# Mutating a helical minibinder against a Heimdallarchaeota VOC domain protein

The site on this target, a VOC domain-containing protein from unclassified Candidatus Heimdallarchaeota, poses a problem of mixed chemistry. Aliphatic and aromatic side chains lie among histidines, charged groups and exposed backbone, so a binder must cover nonpolar surface without stranding the polar atoms beside it.

Target sequence: MVNTLAHLAIVVSNIDNAKSFFELLSGNQATEPHLVESQKVNTSFVTIGSTNIELLEPYGTDTPISKFIANRGGGIHHICIESDEFDNMIKNITDTGVRTLGEPSIGAKGKRIIFFHPKDTFNVLVELEEA

Starting minibinder, 65 residues: EMSLREMYEKVSDIHGERFFELWSEYLEALSRGGSEEELERIFERMLELTEFFKEFQEFFEELMS

Here is the predicted structure of the unmutated complex.
């Protein structure tokens, strides 16, 4: 069984400052910030090892992410774990009482994905993706 | 004319964007001490969205078979 942290999304108040910090921490260059108009965020990616750090800065005002920053200062948005034993991992986790958000579906990369219920995973949205 | 594959990819992208937008709404509500009822309603919408998309994927697979 090989599970990896595929990506980690972080809400930040200033993407240029966060970009500089993670570039220094990783030794890799972050992508240039890119505006995703539909979600009203600027986004930048930095790779650390095999993990992709996704930085999310709110674009505009009065969005859920901008209010989250105003209330808490930002933080983890969600994580994605990649597993080469997808079905067994789901069974093992749900056997402990952790609920899922629905049945597995096909994600953007054409691989099966499922989300666990955040109330059962410490208010952290956890995505499981098949390798 | 847009291919069936291209239509699927667009619907898949819209679904993903809406799902994470709902999660962002949950984080905002939680950060301001939103009621348990409000938080549960957001989870219900997230679940409904995943169930709808699963049905869409099954329909699309049937169409392409």
């Amino acid at each position: 069984m090989v599970n990896t942290l595929a990506h980690l999304a972080i809400v930040v108040s200033n993407i240029d400052n966060a970009k500089s910090f993670f570039e220094l921490l990783s030794g890799n260059q972050a992508t240039e910030p890119h505006l995703v108009e539909s979600q009203k965020v600027n986004t930048s990616f930095v790779t650390i090892g095999s993990t992709n750090i996704e930085l999310l800065e709110p674009y505009g005002t009065d969005t859920p992410i901008s209010k989250f920053i105003a209330n808490r200062g930002g933080g983890i948005h969600h994580i994605c774990i990649e597993s080469d034993e997808f079905d067994n991992m789901i069974k093992n986790i749900t056997d402990t009482g952790v609920r899922t958000l629905g049945e597995p579906s096909i994600g953007a990369k054409g691989k099966r994905i499922i989300f666990f219920h955040p109330k059962d995973t410490f208010n952290v949205l956890v995505e499981l993706e098949e390798a | 004319e847009m291919s069936l594959r291209e239509m699927y990819e667009k619907v898949s992208d819209i679904h993903g964007e809406r799902f994470f937008e709902l999660w962002s709404e949950y984080l905002e509500a939680l950060s301001r001490g939103g009621s348990e009822e409000e938080l549960e309603r957001i989870f219900e919408r997230m679940l409904e969205l995943t169930e709808f998309f699963k049905e869409f994927q099954e329909f699309f697979e049937e169409l392409m078979s």

All structures and binding outcomes here are computed from models of the interface, not measured. At each step a script mutates the incumbent, the best design so far, which contacts the target through two helices.

## 1. M46S

Met46, on binder helix 2, only grazes target Leu101. The predicted binding outlook for M46S is negative, and the starting design stays. The variant has no reliable pose. So marginal a contact hardly explains this, though serine's lower helix propensity and smaller nonpolar surface may matter.

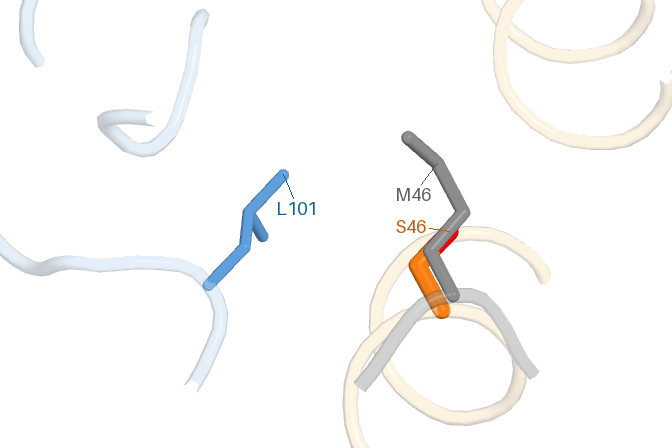
M46S beside target Leu101, with the old side chain in gray, the new one in orange and target residues in blue. Dashes in these pictures mark polar contacts in a single prediction; the description keeps to bonds found in a majority of the models.

## 2. S31K+Q57S

Ser31, on binder helix 1, sits against target Phe68, Asn71 and Arg72 and hydrogen-bonds to Asn71. Gln57, on helix 2, lies on target Ser105 and Ile106 and bonds to the Ile106 backbone. Per the model, S31K+Q57S probably impairs recognition severely, and the pair is dropped. No dependable pose emerges. Lysine may crowd a tight spot near a like charge, and serine may fall short of the backbone, but the effects cannot be separated.

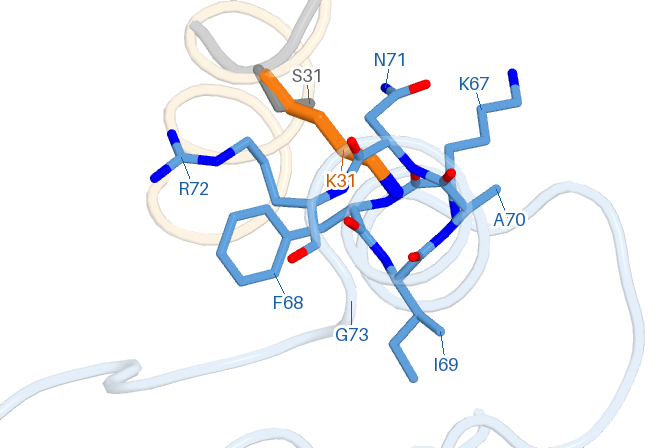
S31K, with the variant laid onto the earlier design's pose, near target Phe68, Asn71 and Arg72.

## 3. R32K

Arg32, on binder helix 1, brushes target Asn71. The binder with R32K is a weaker predicted hit than the incumbent and is discarded. Lys32 makes no lasting contact. Binder Glu17 trades target Ser38 and Gln39 for a salt bridge to Lys40, and binder Phe20 leaves target Phe115. The cost may lie in this rearrangement, although the charge is unchanged.

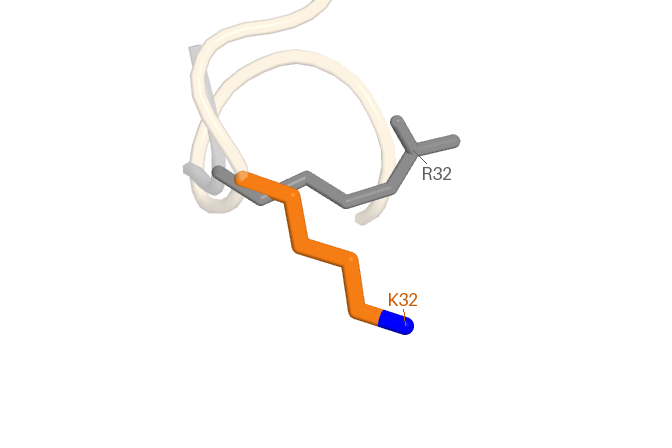
R32K, with the old binder laid onto the new pose and no target residue close enough to be drawn.

## 4. E28I

Glu28, on binder helix 1, rests against target Pro64 and Lys67. The E28I variant is predicted to bind far less avidly than the incumbent, which stays. The model cannot place it with confidence. A flexible acid plausibly suits the neighboring lysine better than a branched hydrocarbon does, even without a modeled salt bridge.

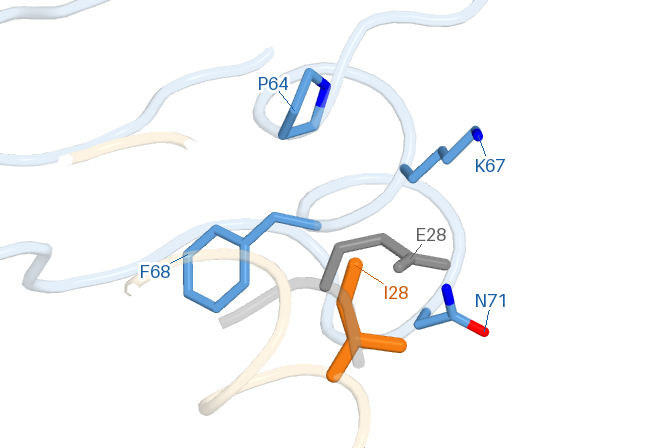
E28I near target Pro64, Lys67, Phe68 and Asn71.

## 5. F53H

Phe53, on binder helix 2, makes glancing contact with target Ile106. The predicted outlook for F53H is positive, and the variant becomes the incumbent. His53 lightly touches both target Ser105 and Ile106. A smaller, polar ring may suit this edge of the interface, but such faint contacts do not establish the reason.

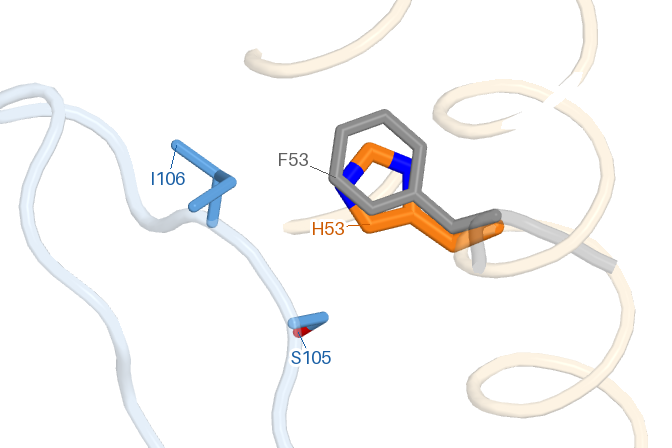
F53H beside target Ser105 and Ile106.

## 6. H15Y+K54N

His15, on binder helix 1, has no persistent target contact, while Lys54, on helix 2, hydrogen-bonds to the backbone of target Pro104. Per the model, H15Y+K54N probably impairs recognition, so neither mutation is kept.

Tyr15 also stays clear of the target. Asn54 bonds to the backbone of target Glu103 and Pro104 and to Ser105. Meanwhile, binder Glu17 moves from target Ser38 and Gln39 to Lys40, and binder Phe20 loses target His78. These shifts may outweigh the new hydrogen bonds, and neither mutation can be blamed individually.

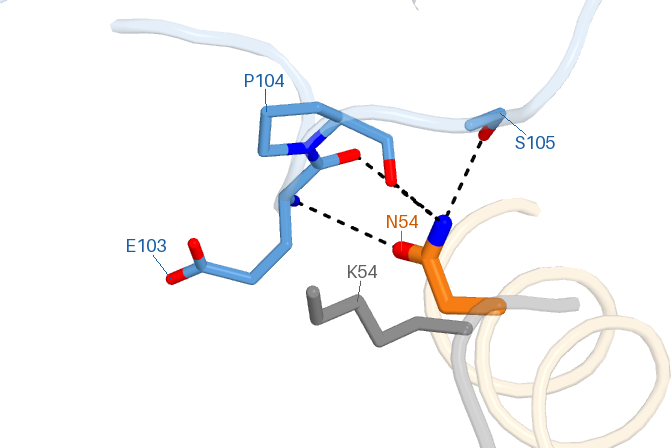
K54N beside target Glu103, Pro104 and Ser105.

## 7. L30M

Leu30, on binder helix 1, leans on target Asn123. The binder with L30M is a comparable predicted hit, and the incumbent is unchanged. Met30 keeps the same contact, suggesting that either medium-sized nonpolar side chain serves here.

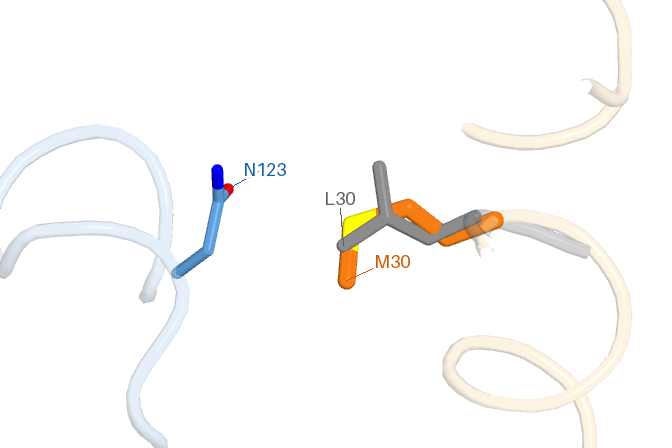
L30M beside target Asn123.

## 8. L27F

Leu27, on binder helix 1, fits against target Phe68 and His77. The L27F variant is expected to bind far less avidly than the incumbent and is dropped. Phe27 keeps target Phe68 but exchanges His77 for Arg72. Along the same helix, binder Glu17 loses target Ser38 and Gln39, and binder Phe19 loses target Leu125. The rigid ring probably does not fit leucine's space and displaces the helix.

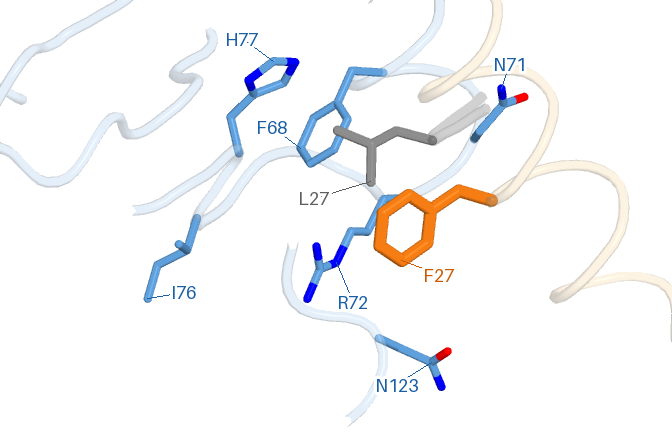
L27F among target Phe68, Arg72 and His77.

## 9. F20Q+L27F

Phe20, on binder helix 1, contacts target His77, His78, Phe115 and Leu125, while binder Leu27 meets target Phe68 and His77. The predicted outlook for F20Q+L27F is strongly negative, and the incumbent stands. No trustworthy pose is found. Glutamine would put a polar amide on a largely nonpolar patch, but L27F alone already carries a large penalty, so the cost of F20Q is unknown.

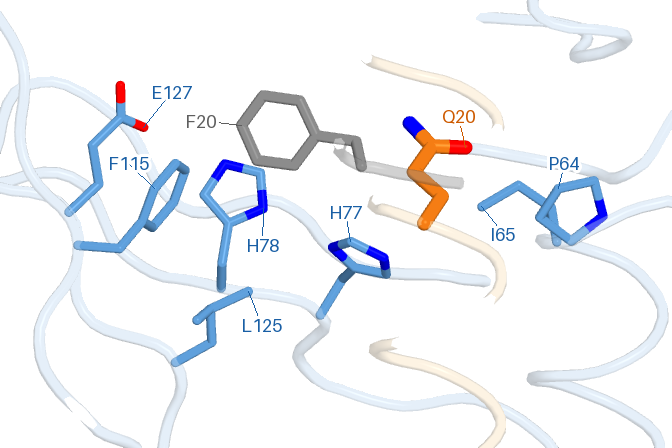
F20Q near target His77, His78, Phe115 and Leu125.

## 10. Y26N+E28W

On binder helix 1, Tyr26 hydrogen-bonds to target Asn123, and Glu28 lies against target Pro64 and Lys67. Per the model, Y26N+E28W probably disrupts recognition badly, and both are discarded. The pose is too uncertain to assign contacts. Asparagine has less reach than tyrosine, and tryptophan, like isoleucine before it, removes the acid beside target Lys67. Either change could contribute.

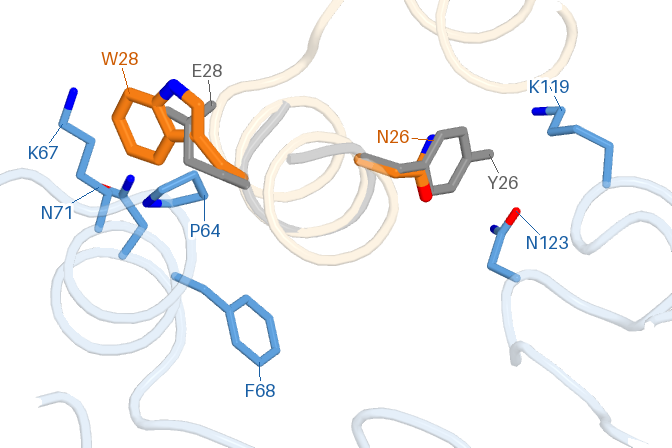
Y26N+E28W near target Pro64, Lys67, Lys119 and Asn123.

## 11. K54Y

Lys54, on binder helix 2, donates a hydrogen bond to the backbone of target Pro104. The binder with K54Y is a weaker predicted hit than the incumbent and is not kept. Tyr54 lies against target Glu103 without that bond, although binder Thr50 gains one to the backbone of target Leu101. A bulky ring seems poorly suited to meeting this loop's polar backbone.

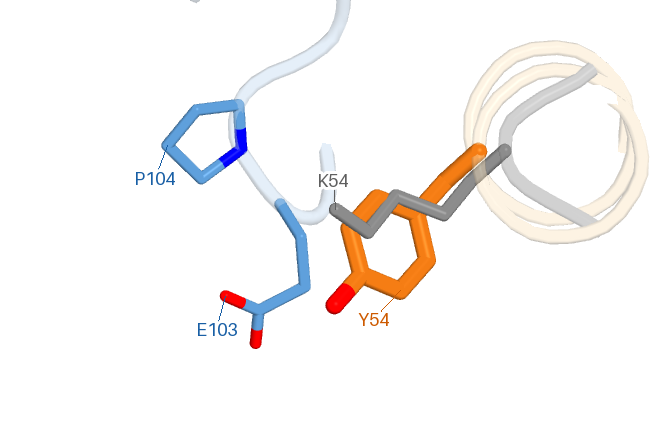
K54Y beside target Glu103 and Pro104.

## 12. F19L+S31R

On binder helix 1, Phe19 covers target Leu101, Phe115 and Leu125, while Ser31 nestles against target Phe68, Asn71 and Arg72. The F19L+S31R variant is predicted to bind far less avidly than the incumbent, which stays. The model settles on no reliable pose. Leucine offers less nonpolar surface, and arginine, like the earlier lysine, brings bulk and positive charge toward target Arg72. Neither effect is isolated.

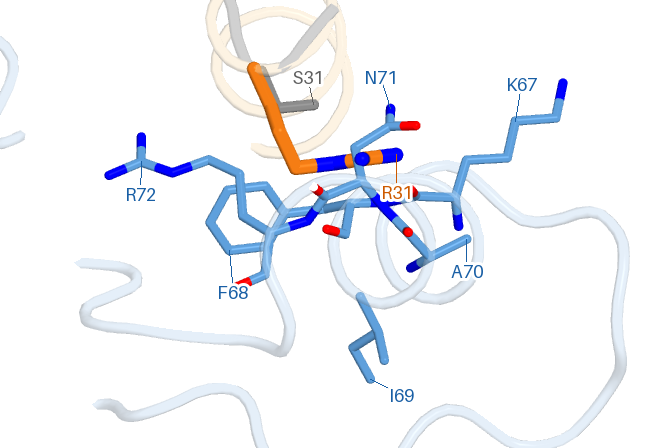
S31R, with the variant laid onto the earlier design's pose, near target Phe68, Asn71 and Arg72.

## 13. E17D

Glu17, on binder helix 1, hydrogen-bonds to target Ser38 and touches Gln39. The predicted outlook for E17D is positive, and it joins F53H in the incumbent. Asp17 bonds to both of those target residues. Binder Phe20 also moves, leaving target His78, Phe115 and Leu125 for Gln39, Val41 and Leu56. The shorter acid probably positions its carboxylate better, and the reseated ring may share in the gain.

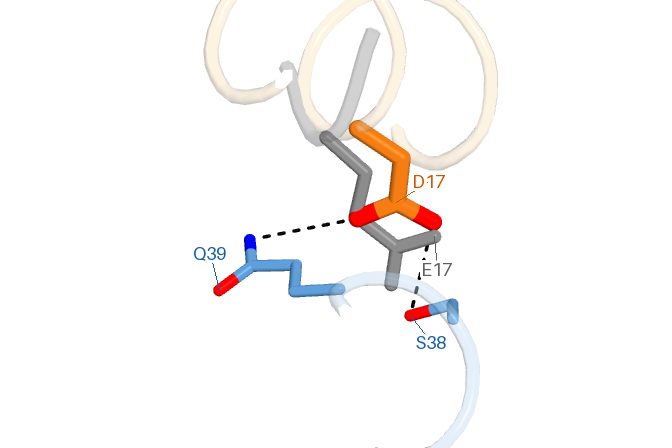
E17D beside target Ser38 and Gln39.

## 14. Q57Y

Gln57, on binder helix 2, rests on target Ile106 and hydrogen-bonds to its backbone. Per the model, Q57Y probably impairs recognition severely, and it is dropped. Tyr57 still touches target Ile106 but lacks the bond, and binder Phe20 loses target Gln39, Val41 and Leu56. Nonpolar contact apparently cannot replace an amide that reaches the backbone, a reading also consistent with the earlier pair containing Q57S.

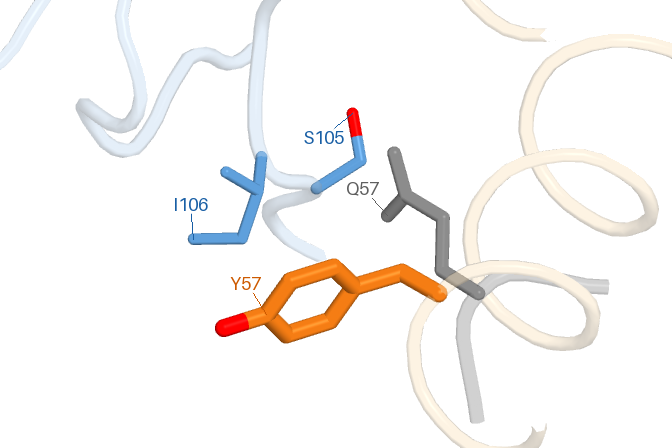
Q57Y beside target Ser105 and Ile106.

## 15. E21I

Glu21, on binder helix 1, has no consistent partner on the target. The binder with E21I is a comparable predicted hit, so the incumbent remains. Ile21 reaches target Gln39 and Lys40, but laying a hydrocarbon against these polar side chains seems to add little.

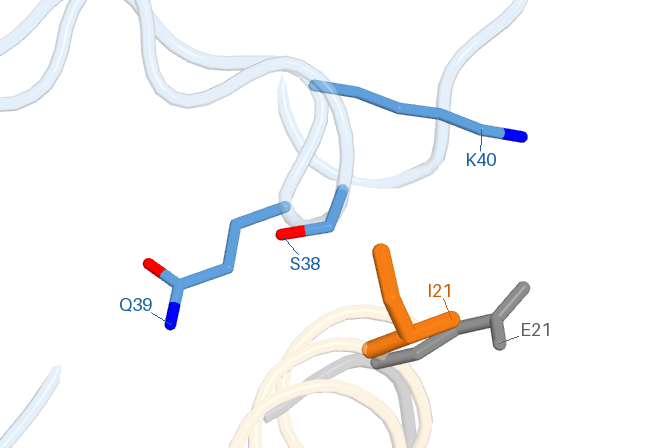
E21I near target Ser38, Gln39 and Lys40.

## 16. F43W+K54N

On binder helix 2, Phe43 contacts target His117, Pro118 and Lys119, and Lys54 now lies against target Glu103. The F43W+K54N variant is predicted to bind more avidly than the incumbent and replaces it, retaining F53H and E17D.

Trp43 spans target Leu101, Phe116, His117 and Pro118. Asn54 again bonds to the backbone of target Glu103 and Pro104 and to Ser105. Binder Met46 and Thr50 close onto target Leu101, and binder Tyr26 onto target Pro118. The larger ring and compact amide may together seat helix 2 more snugly. K54N made the same bonds in an unfavorable pair at step 6, so the credit here belongs to the combination.

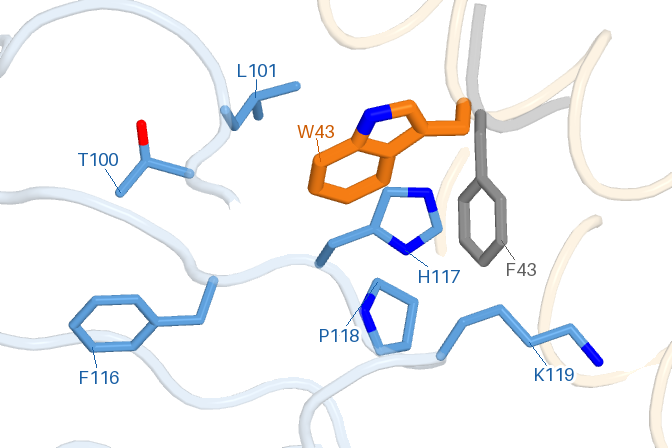
F43W among target Leu101, Phe116, His117 and Pro118.

## 17. H15Y+S31A

On binder helix 1, His15 makes no sustained target contact, while Ser31 touches target Phe68 and Arg72 and hydrogen-bonds to Asn71. The predicted outlook for H15Y+S31A is negative, and the pair is discarded.

Tyr15 again finds no partner. Ala31 keeps target Phe68 and Arg72 but loses Asn71, and binder Phe20 slips from target Gln39, Val41 and Leu56 back toward His78 and Phe115. The missing hydroxyl is a plausible cause, but H15Y appears in both this pair and that of step 6 and may carry its own cost.

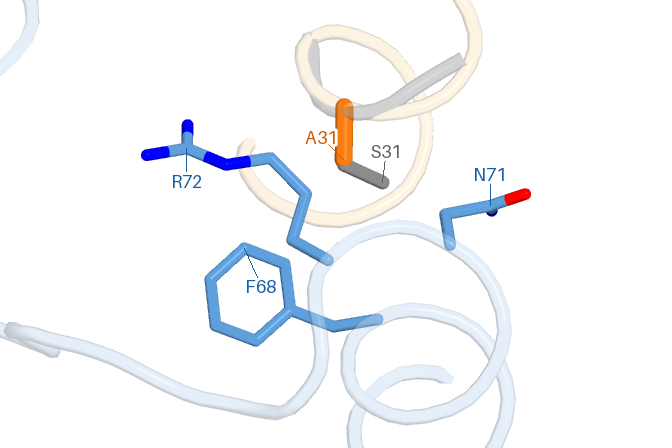
S31A beside target Phe68, Asn71 and Arg72.

## 18. W23M

Trp23, on binder helix 1, contacts target His77, Pro118 and Leu125 and hydrogen-bonds to the His77 backbone. Per the model, W23M probably leaves recognition intact, and without a gain it is not adopted. Met23 lacks that bond but lies against target His77, His78, Phe115 and Leu125. Binder Glu28 and Glu40 gain bonds to target Asn71 and His117, respectively. Flexible packing and these new bonds may offset the loss of the indole.

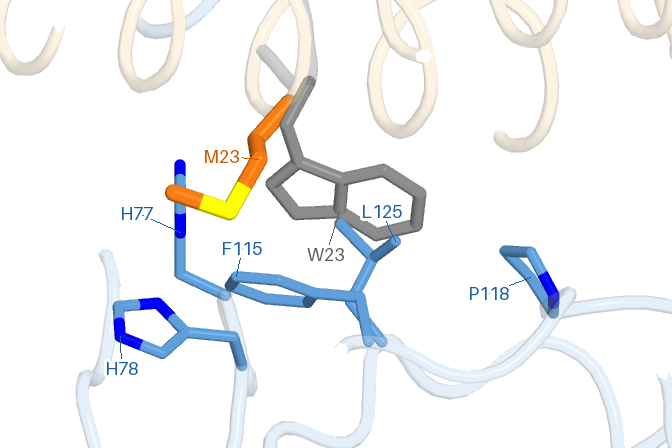
W23M among target His77, His78, Phe115, Pro118 and Leu125.

## The final design and what the target favors

The best design is that of step 16, carrying E17D+F43W+F53H+K54N. It is predicted to bind far better than the starting design, and its interface is modeled with confidence.

Final sequence: EMSLREMYEKVSDIHGDRFFELWSEYLEALSRGGSEEELERIWERMLELTEFHNEFQEFFEELMS

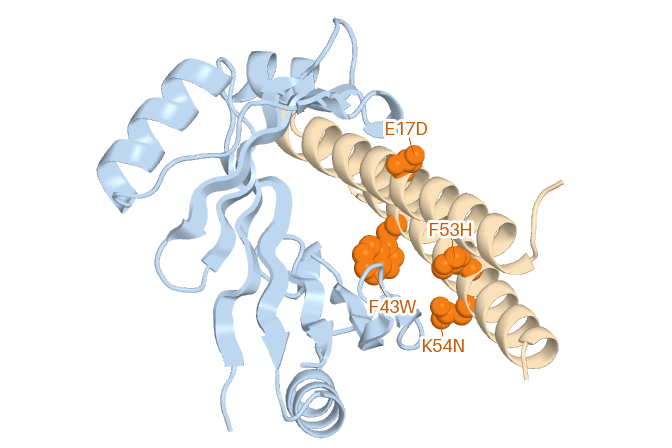
The whole final complex, with the target in pale blue, the binder in pale orange and side chains that differ from the start as orange spheres.

The predictions favor a nonpolar center with closely fitted side chains. On helix 1, binder Phe19 covers target Leu101 and Phe115, Phe20 reaches target Val41, Leu56 and Ile65, and Leu27 fits against target Phe68 and His77. Position 23 accepts tryptophan or methionine, and position 30 leucine or methionine. On helix 2, binder Trp43, Met46, Leu47 and Thr50 gather around target Leu101.

Around that center, the models favor polar groups of suitable length: binder Asp17 for target Ser38 and Gln39, Glu28 beside target Lys67, Ser31 for target Asn71, and Gln57 for the target Ile106 backbone. Binder Asn54 bonds to the target's Glu103–Ser105 stretch, though it is favored only in company with Trp43. Histidine is preferred to phenylalanine at binder position 53.

The predictions argue against phenylalanine at binder position 27, isoleucine at 28, and tyrosine at 54 or 57. Long basic residues at 31 are also suspect, though tested only in pairs. Even lightly engaged residues such as binder Met46 and Arg32 deserve caution, because replacing them can unsettle the modeled interface.